User: What surface of the target does this antibody Fv cover? The target is a YbaK/aminoacyl-tRNA synthetase-associated domain-containing protein from the Bacteroidota/Chlorobiota group.

Target: MPISEKLQKLLQEEKVKYEILPHPKAYTAQEVAHSLHTSGKQCAKAVIITVDGKYHMAVIPAHHKVNLQKIKDILKAIDIKLAKEDDLRTLFPDSELGAEPAMGNLYNMPVLIAWQLAEKEEIIFNAGSHTECIKMNYKDYEKITKPIVGDISDIPL

Starting Fv: VH: EVQLVQSGAEVKKPGESLKISCKGSGYSFTNDWIGWVRQMPGEGLEWLGIIFPGNSYTKYSPSFQGQVTISVDKSINTAYLHWSSLKASDTAMYFCARMGIYPDGGGNYYYALDPWGQGTLVTVSS VL: EIQMTQSPSTLSASVGDRVTITCRASQSVDDDLAWYQQKPGKAPKLLIYKASNLESGVPSRFSASGSGTEFTLTISGLQPDDFATYYCQQAYGLEFAFGQGTKVEIK

A model of the two together, with the target as the first chain:
């Protein structure tokens, strides 16, 4: 199934407007943005981390890298790590690796979101595959996922 | 102890500029949001906006967008509320508050305004 | 933007009374609701977080409940120190909204 069953069910139950955006197979924010005829600035990715032993989802611009130290400081955490690839297969059985939906509430994960995404009117993220995205209003996204907004990523060198 | 100490009361005329301050101590100033709240005489609390001092990212209430400016000087752990041209309707008590992030005990987080500054009374009259 | 409506606006009560204040949200806020107490000339003080949890140092005569769109704050056995104005607040996200307040006055 090209879109997560959990994702579809949630959005329908919440009765929010969303758009499914099919596109040719793409792995980078620039490829997705080109295929969707968008700037890519609304394109987000989910990075799974552990914070003091608990899974959290960091939602950042697709062309950024997560900054674990910034998150550690915001949450006043003791220990923070990237999740292992094997863990991702268990946590996201209905998604391709690297295409996990940016909706941590579906997976009982607190969501942190980069402030750059929070200032946009819309957010775009992978819908469980590298060929489909969801686009939705950011305020609806924020209401559903209840993220902690902060400075949590960097533009890579 | 975590404290927010605000600048003193102001008496101004319409059209004058004003900048009031909120100095934080006892915590990492750059890592928690600072919010500004207005209370008009005899009325309730109204949100004005918030700022993240670490990078100066600012978000305003739609009702106050363009009417005030929120800023920080993180070298002295101080947030500011600034009017370029005061109106009589700006007469109010103004509070700053730390918008802290706390674990909720169920594996998630919540925001709360704690502590608050003592307030700054601004009076604008001809 | 979420609107928070409190009732009543003013409440007269005697020491020892049980009082209940209600707060309604224009749309669901789940349990992301806080309650504040404000005495004249003072800054507000956090009483309740996440709809029902007492902040440290808050007397046990205060209790709160609710989720979604309807919330209550209850004071069981009102004390002289409790005569104040109480505000509910939508306590999630970067935008927050207060109820208009409920003044609890001595009868």
């Amino acid at each position: 199934m090209p879109i997560s069953e959990k994702l579809q069910k949630l959005l329908q139950e919440e009765k929010v407007k969303y758009e499914i955006l099919p596109h040719p197979k793409a792995y980078t924010a620039q490829e997705v943005a080109h295929s969707l005829h968008t700037s890519g600035k609304q394109c987000a990715k989910a990075v799974i981390i552990t914070v003091d032993g608990k899974y959290h989802m960091a939602v950042i611009p697709a062309h950024h890298k997560v900054n674990l130290q910034k998150i550690k400081d915001i949450l006043k955490a003791i220990d923070i790590k990237l999740a292992k690839e094997d863990d991702l297969r268990t946590l996201f059985p209905d998604s391709e690796l690297g295409a996990e939906p940016a909706m941590g509430n579906l997976y009982n994960m607190p969501v942190l979101i980069a402030w750059q995404l929070a200032e946009k009117e819309e957010i775009i993220f992978n819908a469980g595959s590298h060929t489909e995205c969801i686009k939705m209003n950011y305020k609806d996204y924020e209401k559903i996922t209840k993220p902690i907004v902060g400075d949590i990523s960097d533009i890579p060198l | 102890e975590v404290q927010l100490v605000q600048s003193g009361a102001e008496v101004k005329k319409p059209g004058e500029s004003l900048k009031i301050s909120c100095k934080g101590s006892g915590y990492s100033f750059t890592n928690d949001w600072i919010g500004w709240v207005r209370q008009m005489p005899g009325e309730g609390l109204e949100w004005l906006g918030i700022i993240f001092p670490g990078n100066s990212y600012t978000k305003y209430s739609p009702s106050f967008q363009g009417q005030v400016t929120i800023s920080v000087d993180k070298s002295i752990n101080t947030a500011y509320l600034h009017w370029s041209s005061l109106k009589a309707s700006d007469t109010a008590m103004y509070f700053c508050a730390r918008m802290g992030i706390y674990p909720d005990g169920g594996g998630n987080y919540y925001y709360a305004l704690d502590p608050w500054g003592q307030g700054t009374l601004v009076t604008v009259s001809s | 933007e979420i609107q928070m409506t409190q009732s009543p606006s003013t409440l007269s009560a005697s020491v020892g009374d049980r009082v209940t204040i209600t707060c309604r949200a224009s749309q669901s806020v789940d349990d992301d609701l806080a309650w504040y107490q404000q005495k004249p000339g003072k800054a507000p003080k956090l009483l309740i977080y996440k709809a029902s949890n007492l902040e440290s140092g808050v007397p046990s005569r205060f209790s709160a409940s609710g989720s979604g769109t309807e919330f209550t704050l209850t004071i069981s056995g009102l004390q002289p120190d409790d005569f104040a104005t109480y505000y509910c607040q939508q306590a999630y996200g970067l935008e927050f909204a207060f109820g208009q307040g409920t003044k609890v006055e001595i009868k």

Expert: It covers a hydrophobic strand segment, I148 and V149, along with nearby L75, P110 and W115. Target lysines K76, K139 and K146 pair with acidic antibody residues. All structures and binding effects here are computed, not measured. Numbering runs sequentially along each chain.

User: Light-chain L94 packs against target V149. What does L94P do?

Expert: The mutant is predicted to bind far more weakly, with no reliable pose. Proline may remove that hydrophobic contact or distort CDR-L3.

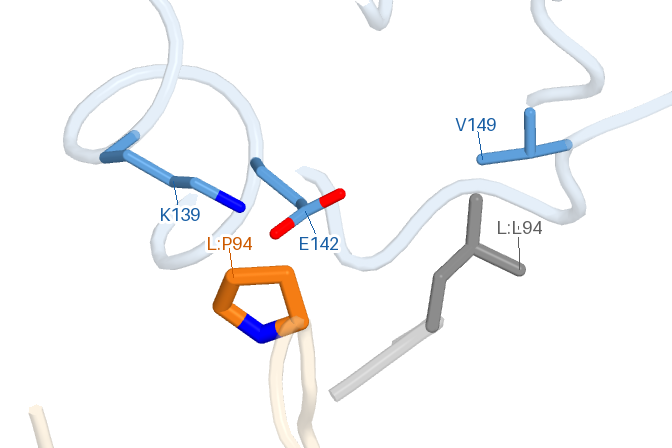
Light-chain L94P near target K139, E142 and V149, with old side chains gray, new ones orange and target residues blue. These views use one predicted model apiece and draw its polar contacts as dashes; a bond that most other predictions lack is treated as absent in the text.

User: What about heavy-chain D32G, I101L and G107M with light-chain S28G? D32 pairs with target K76, I101 meets I148, G107 grazes K54 and P110, and S28 has no stable contact.

Expert: This mutant ranks lower. L101 still meets I148, but the K76 salt bridge disappears, as does heavy-chain Y111's packing on I148. No single substitution can be blamed.

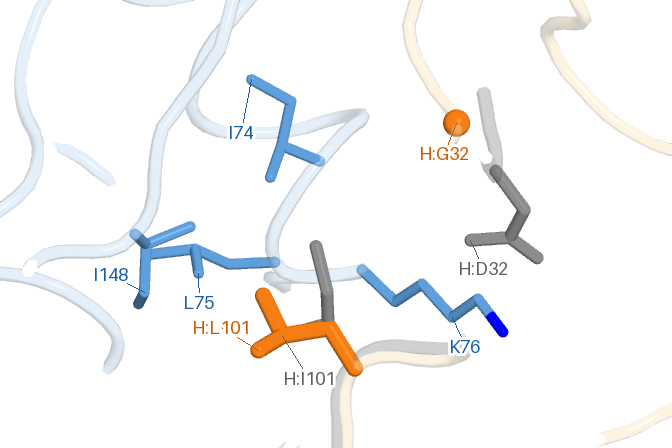
Heavy-chain I101L and D32G near target K76 and I148.

User: Heavy-chain G105 makes no lasting target contact. How does G105P fare?

Expert: Predicted binding is improved, so this becomes the parent sequence. Proline makes no steady contact either, though heavy-chain N31 now reaches target D73. It may help by stiffening CDR-H3.

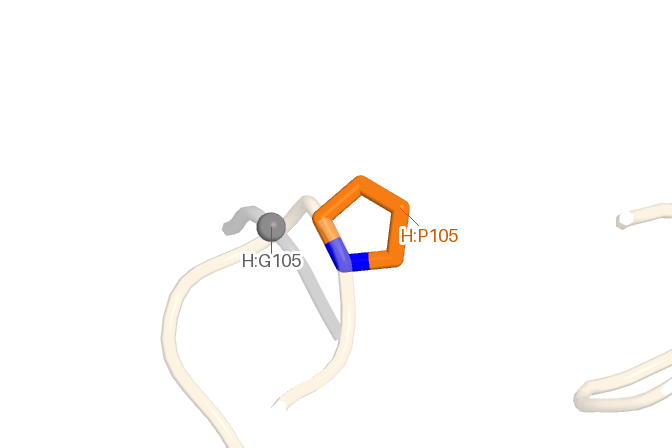
Heavy-chain G105P, with no target residue close enough to draw.

User: And heavy-chain G107A, N108D, Y109L and Y111R? The first two positions brush target P110. Y109 hydrogen-bonds to H56 and packs among L75, P110 and I148, while Y111 touches I148 and bonds to V149's backbone.

Expert: The mutant badly underperforms in silico and has no dependable pose. Losing both tyrosines' rings and hydroxyls is a plausible cause.

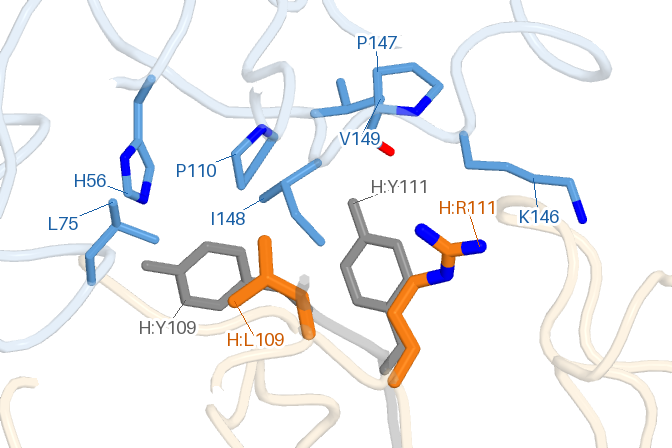
Heavy-chain Y109L and Y111R near target H56, I148 and V149.

User: Consider heavy-chain N31L and Y111E with light-chain V29T and D30H. N31 touches target D73, Y111 lies against I148, V29 has no steady partner, and D30 pairs with K146.

Expert: Predicted binding is sharply reduced, and the pose is uncertain. Placing a charge beside I148 and giving up a salt bridge could both contribute.

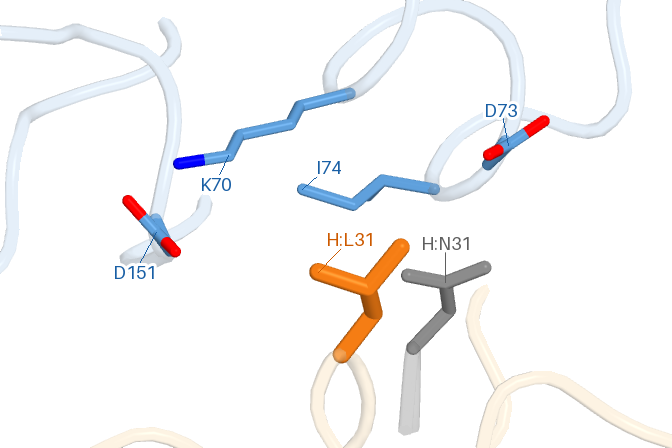
Heavy-chain N31L near target D73 and I74.

User: What of heavy-chain G107S, Y109F and Y111S with light-chain D32N? G107 skims target K54, the tyrosines contact I148, and this D32 pairs with K146.

Expert: It ranks far lower, without a credible pose. Phenylalanine keeps a ring but cannot make the hydroxyl's hydrogen bond, serine is much smaller, and asparagine is uncharged. These losses may add up.

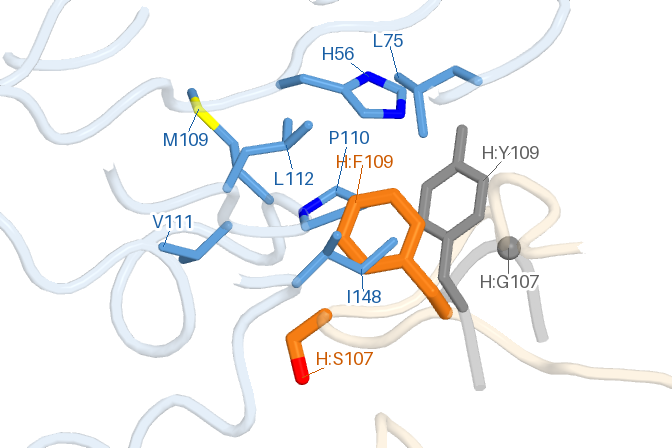
Heavy-chain Y109F and G107S near target H56, P110 and I148.

User: Heavy-chain I101 rests on target I148. What happens with I101E alone?

Expert: It is predicted to weaken binding greatly, leaving no reliable pose. Burying a carboxylate against a hydrophobic side chain is probably too costly.

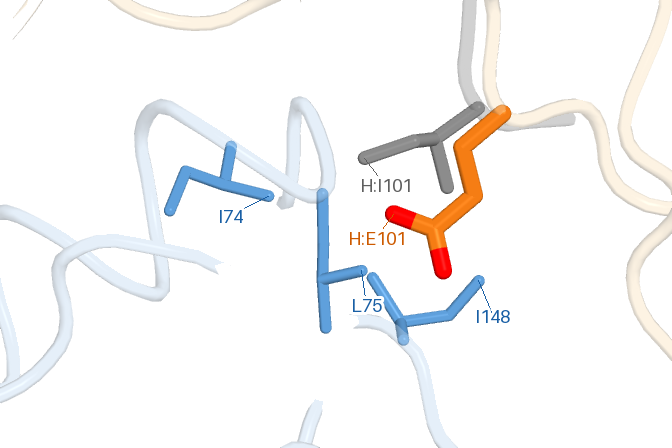
Heavy-chain I101E near target I74, L75 and I148.

User: How about heavy-chain F52L and Y57F? F52 touches target I74 and D151, and Y57 touches W115 and E119.

Expert: The mutant outperforms its parent in silico and replaces it. L52 settles against W115 and G150, and F57 keeps the tyrosine's partners. A better hydrophobic fit around W115 may outweigh the heavy chain's lost N31–D73 and D32–K76 contacts, though either substitution could be responsible.

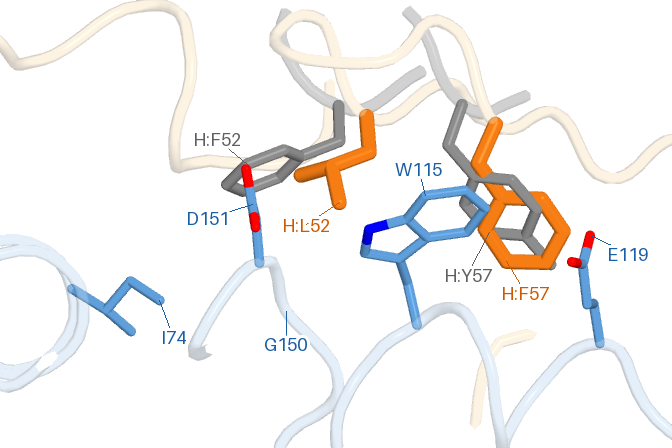
Heavy-chain F52L and Y57F near target W115, E119 and G150.

User: What about heavy-chain L52H, Y109L and Y111I with light-chain V29L? L52 meets target W115, both tyrosines meet I148, and V29 lacks a stable contact.

Expert: This mutant is predicted to bind much more weakly, and no convincing pose emerges. Hydrophobicity alone may not replace the tyrosines, although the polar histidine could also hurt.

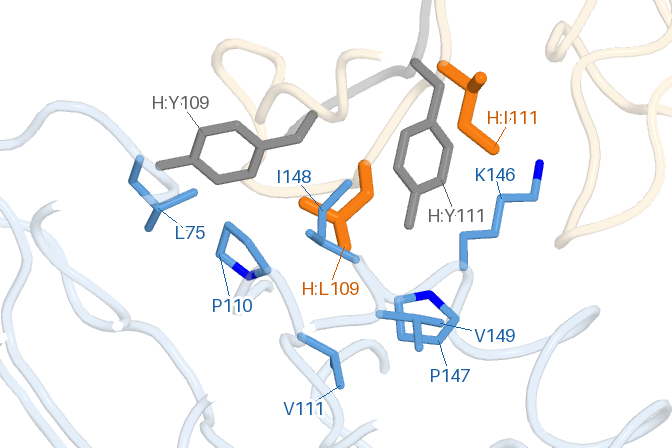
Heavy-chain Y109L and Y111I near target P110, I148 and V149.

User: And heavy-chain I101R with Y109L? Both original residues touch target I148, and Y109 also bonds to H56.

Expert: The pair ranks far lower, with its pose unresolved. Arginine brings charge to a hydrophobic patch and leucine cannot bond to H56, so either might be at fault.

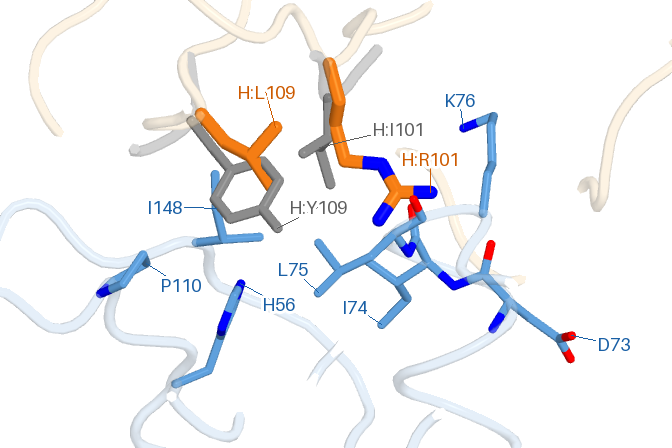
Heavy-chain Y109L and I101R near target H56, L75 and I148.

User: Heavy-chain L52 contacts target W115 and G150, and light-chain D30 pairs with K146. What do L52R and D30W do?

Expert: Predicted binding is greatly reduced, and no pose is trustworthy. Arginine may suit the nonpolar site poorly, while tryptophan cannot form the salt bridge.

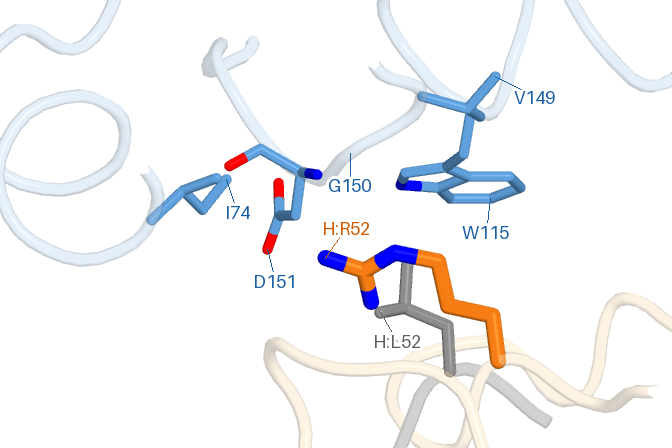
Heavy-chain L52R near target W115, G150 and D151.

User: Take heavy-chain G107Y and Y111F with light-chain V29T and L94D. G107's backbone now bonds to target K54, Y111 contacts I148 and V149, V29 has no firm contact, and L94 meets V149.

Expert: The mutant underperforms heavily in silico. Y107 packs against K54 in place of the hydrogen bond, and F111 loses the V149 bond and only grazes I148. D94 pairs with K139 but sits near acidic E142. New polar contacts apparently cannot offset the looser hold on the strand.

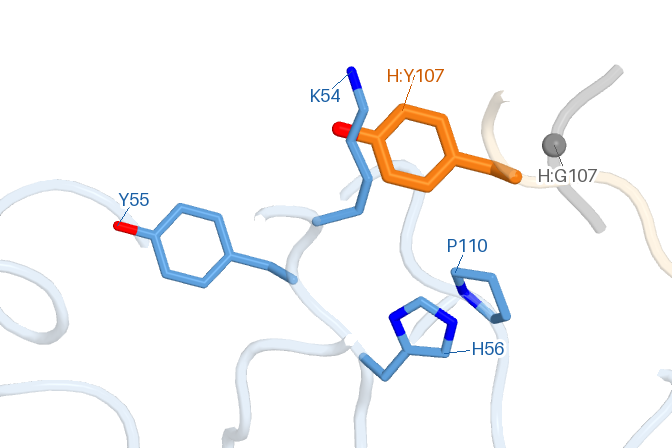
Heavy-chain G107Y near target K54, Y55 and H56.

User: What does heavy-chain I101L do by itself, given isoleucine's contact with target I148?

Expert: Predicted binding is essentially unchanged, so the parent sequence stays. Leucine keeps the I148 contact while neighboring contacts shift. The site seems to accept either aliphatic shape.

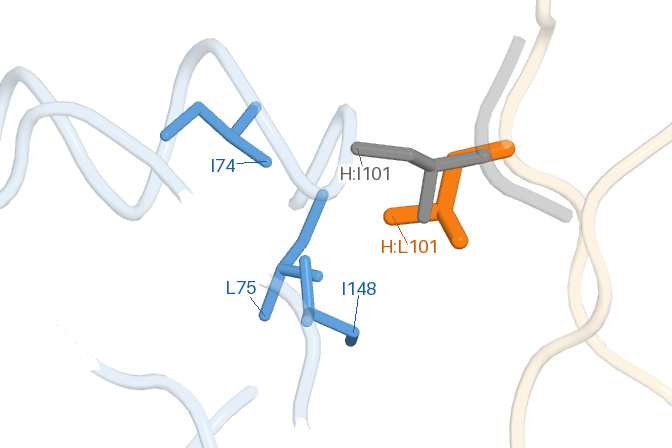
Heavy-chain I101L near target I74, L75 and I148.

User: How do heavy-chain D32L, G54S and G100D fare with light-chain G93R? D32 now only brushes target K76, G54 and G100 have no steady contacts, and G93 grazes E142.

Expert: Together they are predicted to strengthen binding, giving a new parent sequence. D100 forms a salt bridge with K76, S54 hydrogen-bonds to D151, R93 packs against E142, and L32 skims I74. Added polar contacts around an intact core probably help, but the credit cannot be divided.

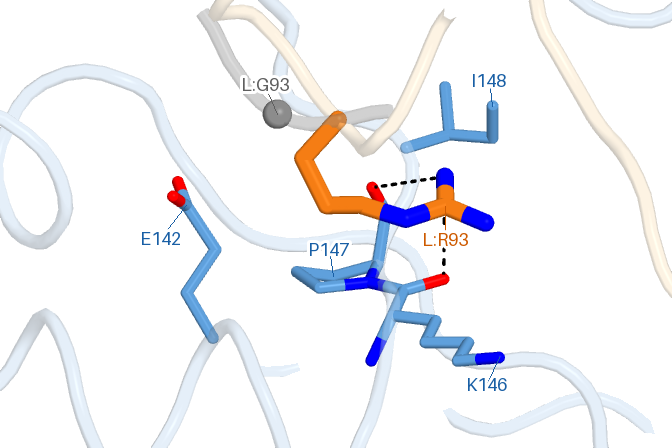
Light-chain G93R near target E142 and K146.

User: What about heavy-chain W33F and L52W with light-chain D30E and E95W? W33 packs on target V149 and bonds to its backbone, L52 meets W115, and D30 and E95 pair with K146 and K139.

Expert: This mutant ranks far lower. E30 keeps its salt bridge, but W95 makes no stable contact, F33 loses the hydrogen bond, and W52 trades W115 for D151. Heavy-chain F57 also leaves W115. The damage is probably cumulative.

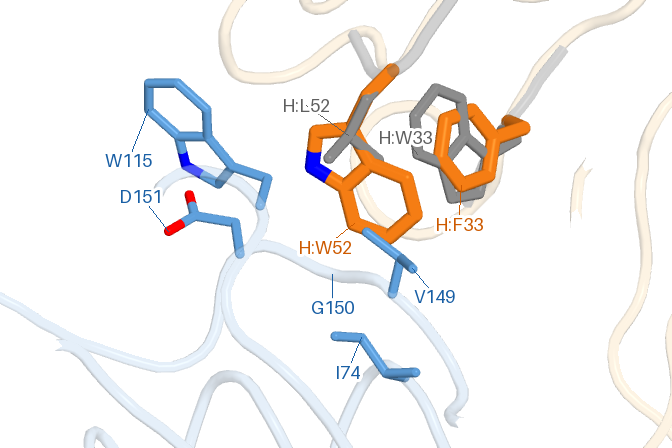
Heavy-chain L52W and W33F near target W115, V149 and D151.

User: Heavy-chain S54 both packs against and hydrogen-bonds to target D151. And S54N?

Expert: It is predicted to bind more weakly. Asparagine keeps a hydrogen bond but loses the packing, suggesting that the smaller serine fits better.

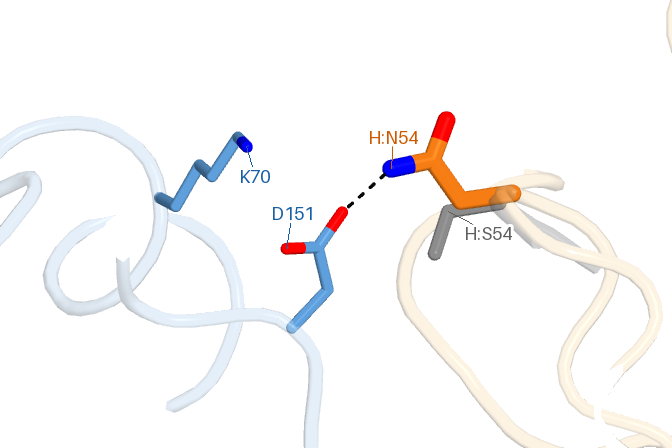
Heavy-chain S54N near target K70 and D151.

User: Which design is best overall?

Expert: The one carrying heavy-chain D32L, F52L, G54S, Y57F, G100D and G105P with light-chain G93R. It ranks far higher than the start, with a confidently predicted interface.

Final Fv: VH: EVQLVQSGAEVKKPGESLKISCKGSGYSFTNLWIGWVRQMPGEGLEWLGIILPSNSFTKYSPSFQGQVTISVDKSINTAYLHWSSLKASDTAMYFCARMDIYPDPGGNYYYALDPWGQGTLVTVSS VL: EIQMTQSPSTLSASVGDRVTITCRASQSVDDDLAWYQQKPGKAPKLLIYKASNLESGVPSRFSASGSGTEFTLTISGLQPDDFATYYCQQAYRLEFAFGQGTKVEIK

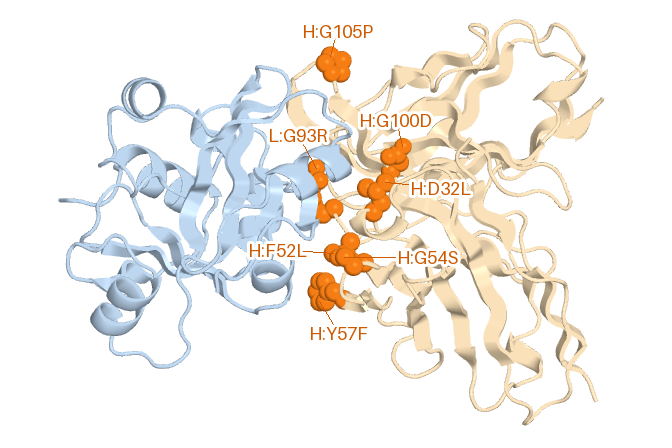
The final complex, target pale blue and binder pale orange, with substituted side chains as orange spheres.

User: So what does this target want from a binder?

Expert: The predictions favor a hydrophobic grip on target I148 and V149, using isoleucine or leucine at heavy-chain 101 and leucine at light-chain 94. They also favor aromatics that hydrogen-bond: heavy-chain W33 and Y111 to V149's backbone, and Y109 to H56. Those three change only in combined mutants, so their individual importance is inferred.

Around this core, the favored design sets heavy-chain L52 and F57 against target W115, places a small serine beside D151, and has proline at heavy-chain 105. Acidic residues answer the target's lysines: heavy-chain D100 for K76, light-chain D30 and D32 for K146, and light-chain E95 for K139.

The predictions disfavor charge against I148, proline at light-chain 94, and combinations that strip the CDR-H3 tyrosines or put a bulky or polar residue at heavy-chain 52.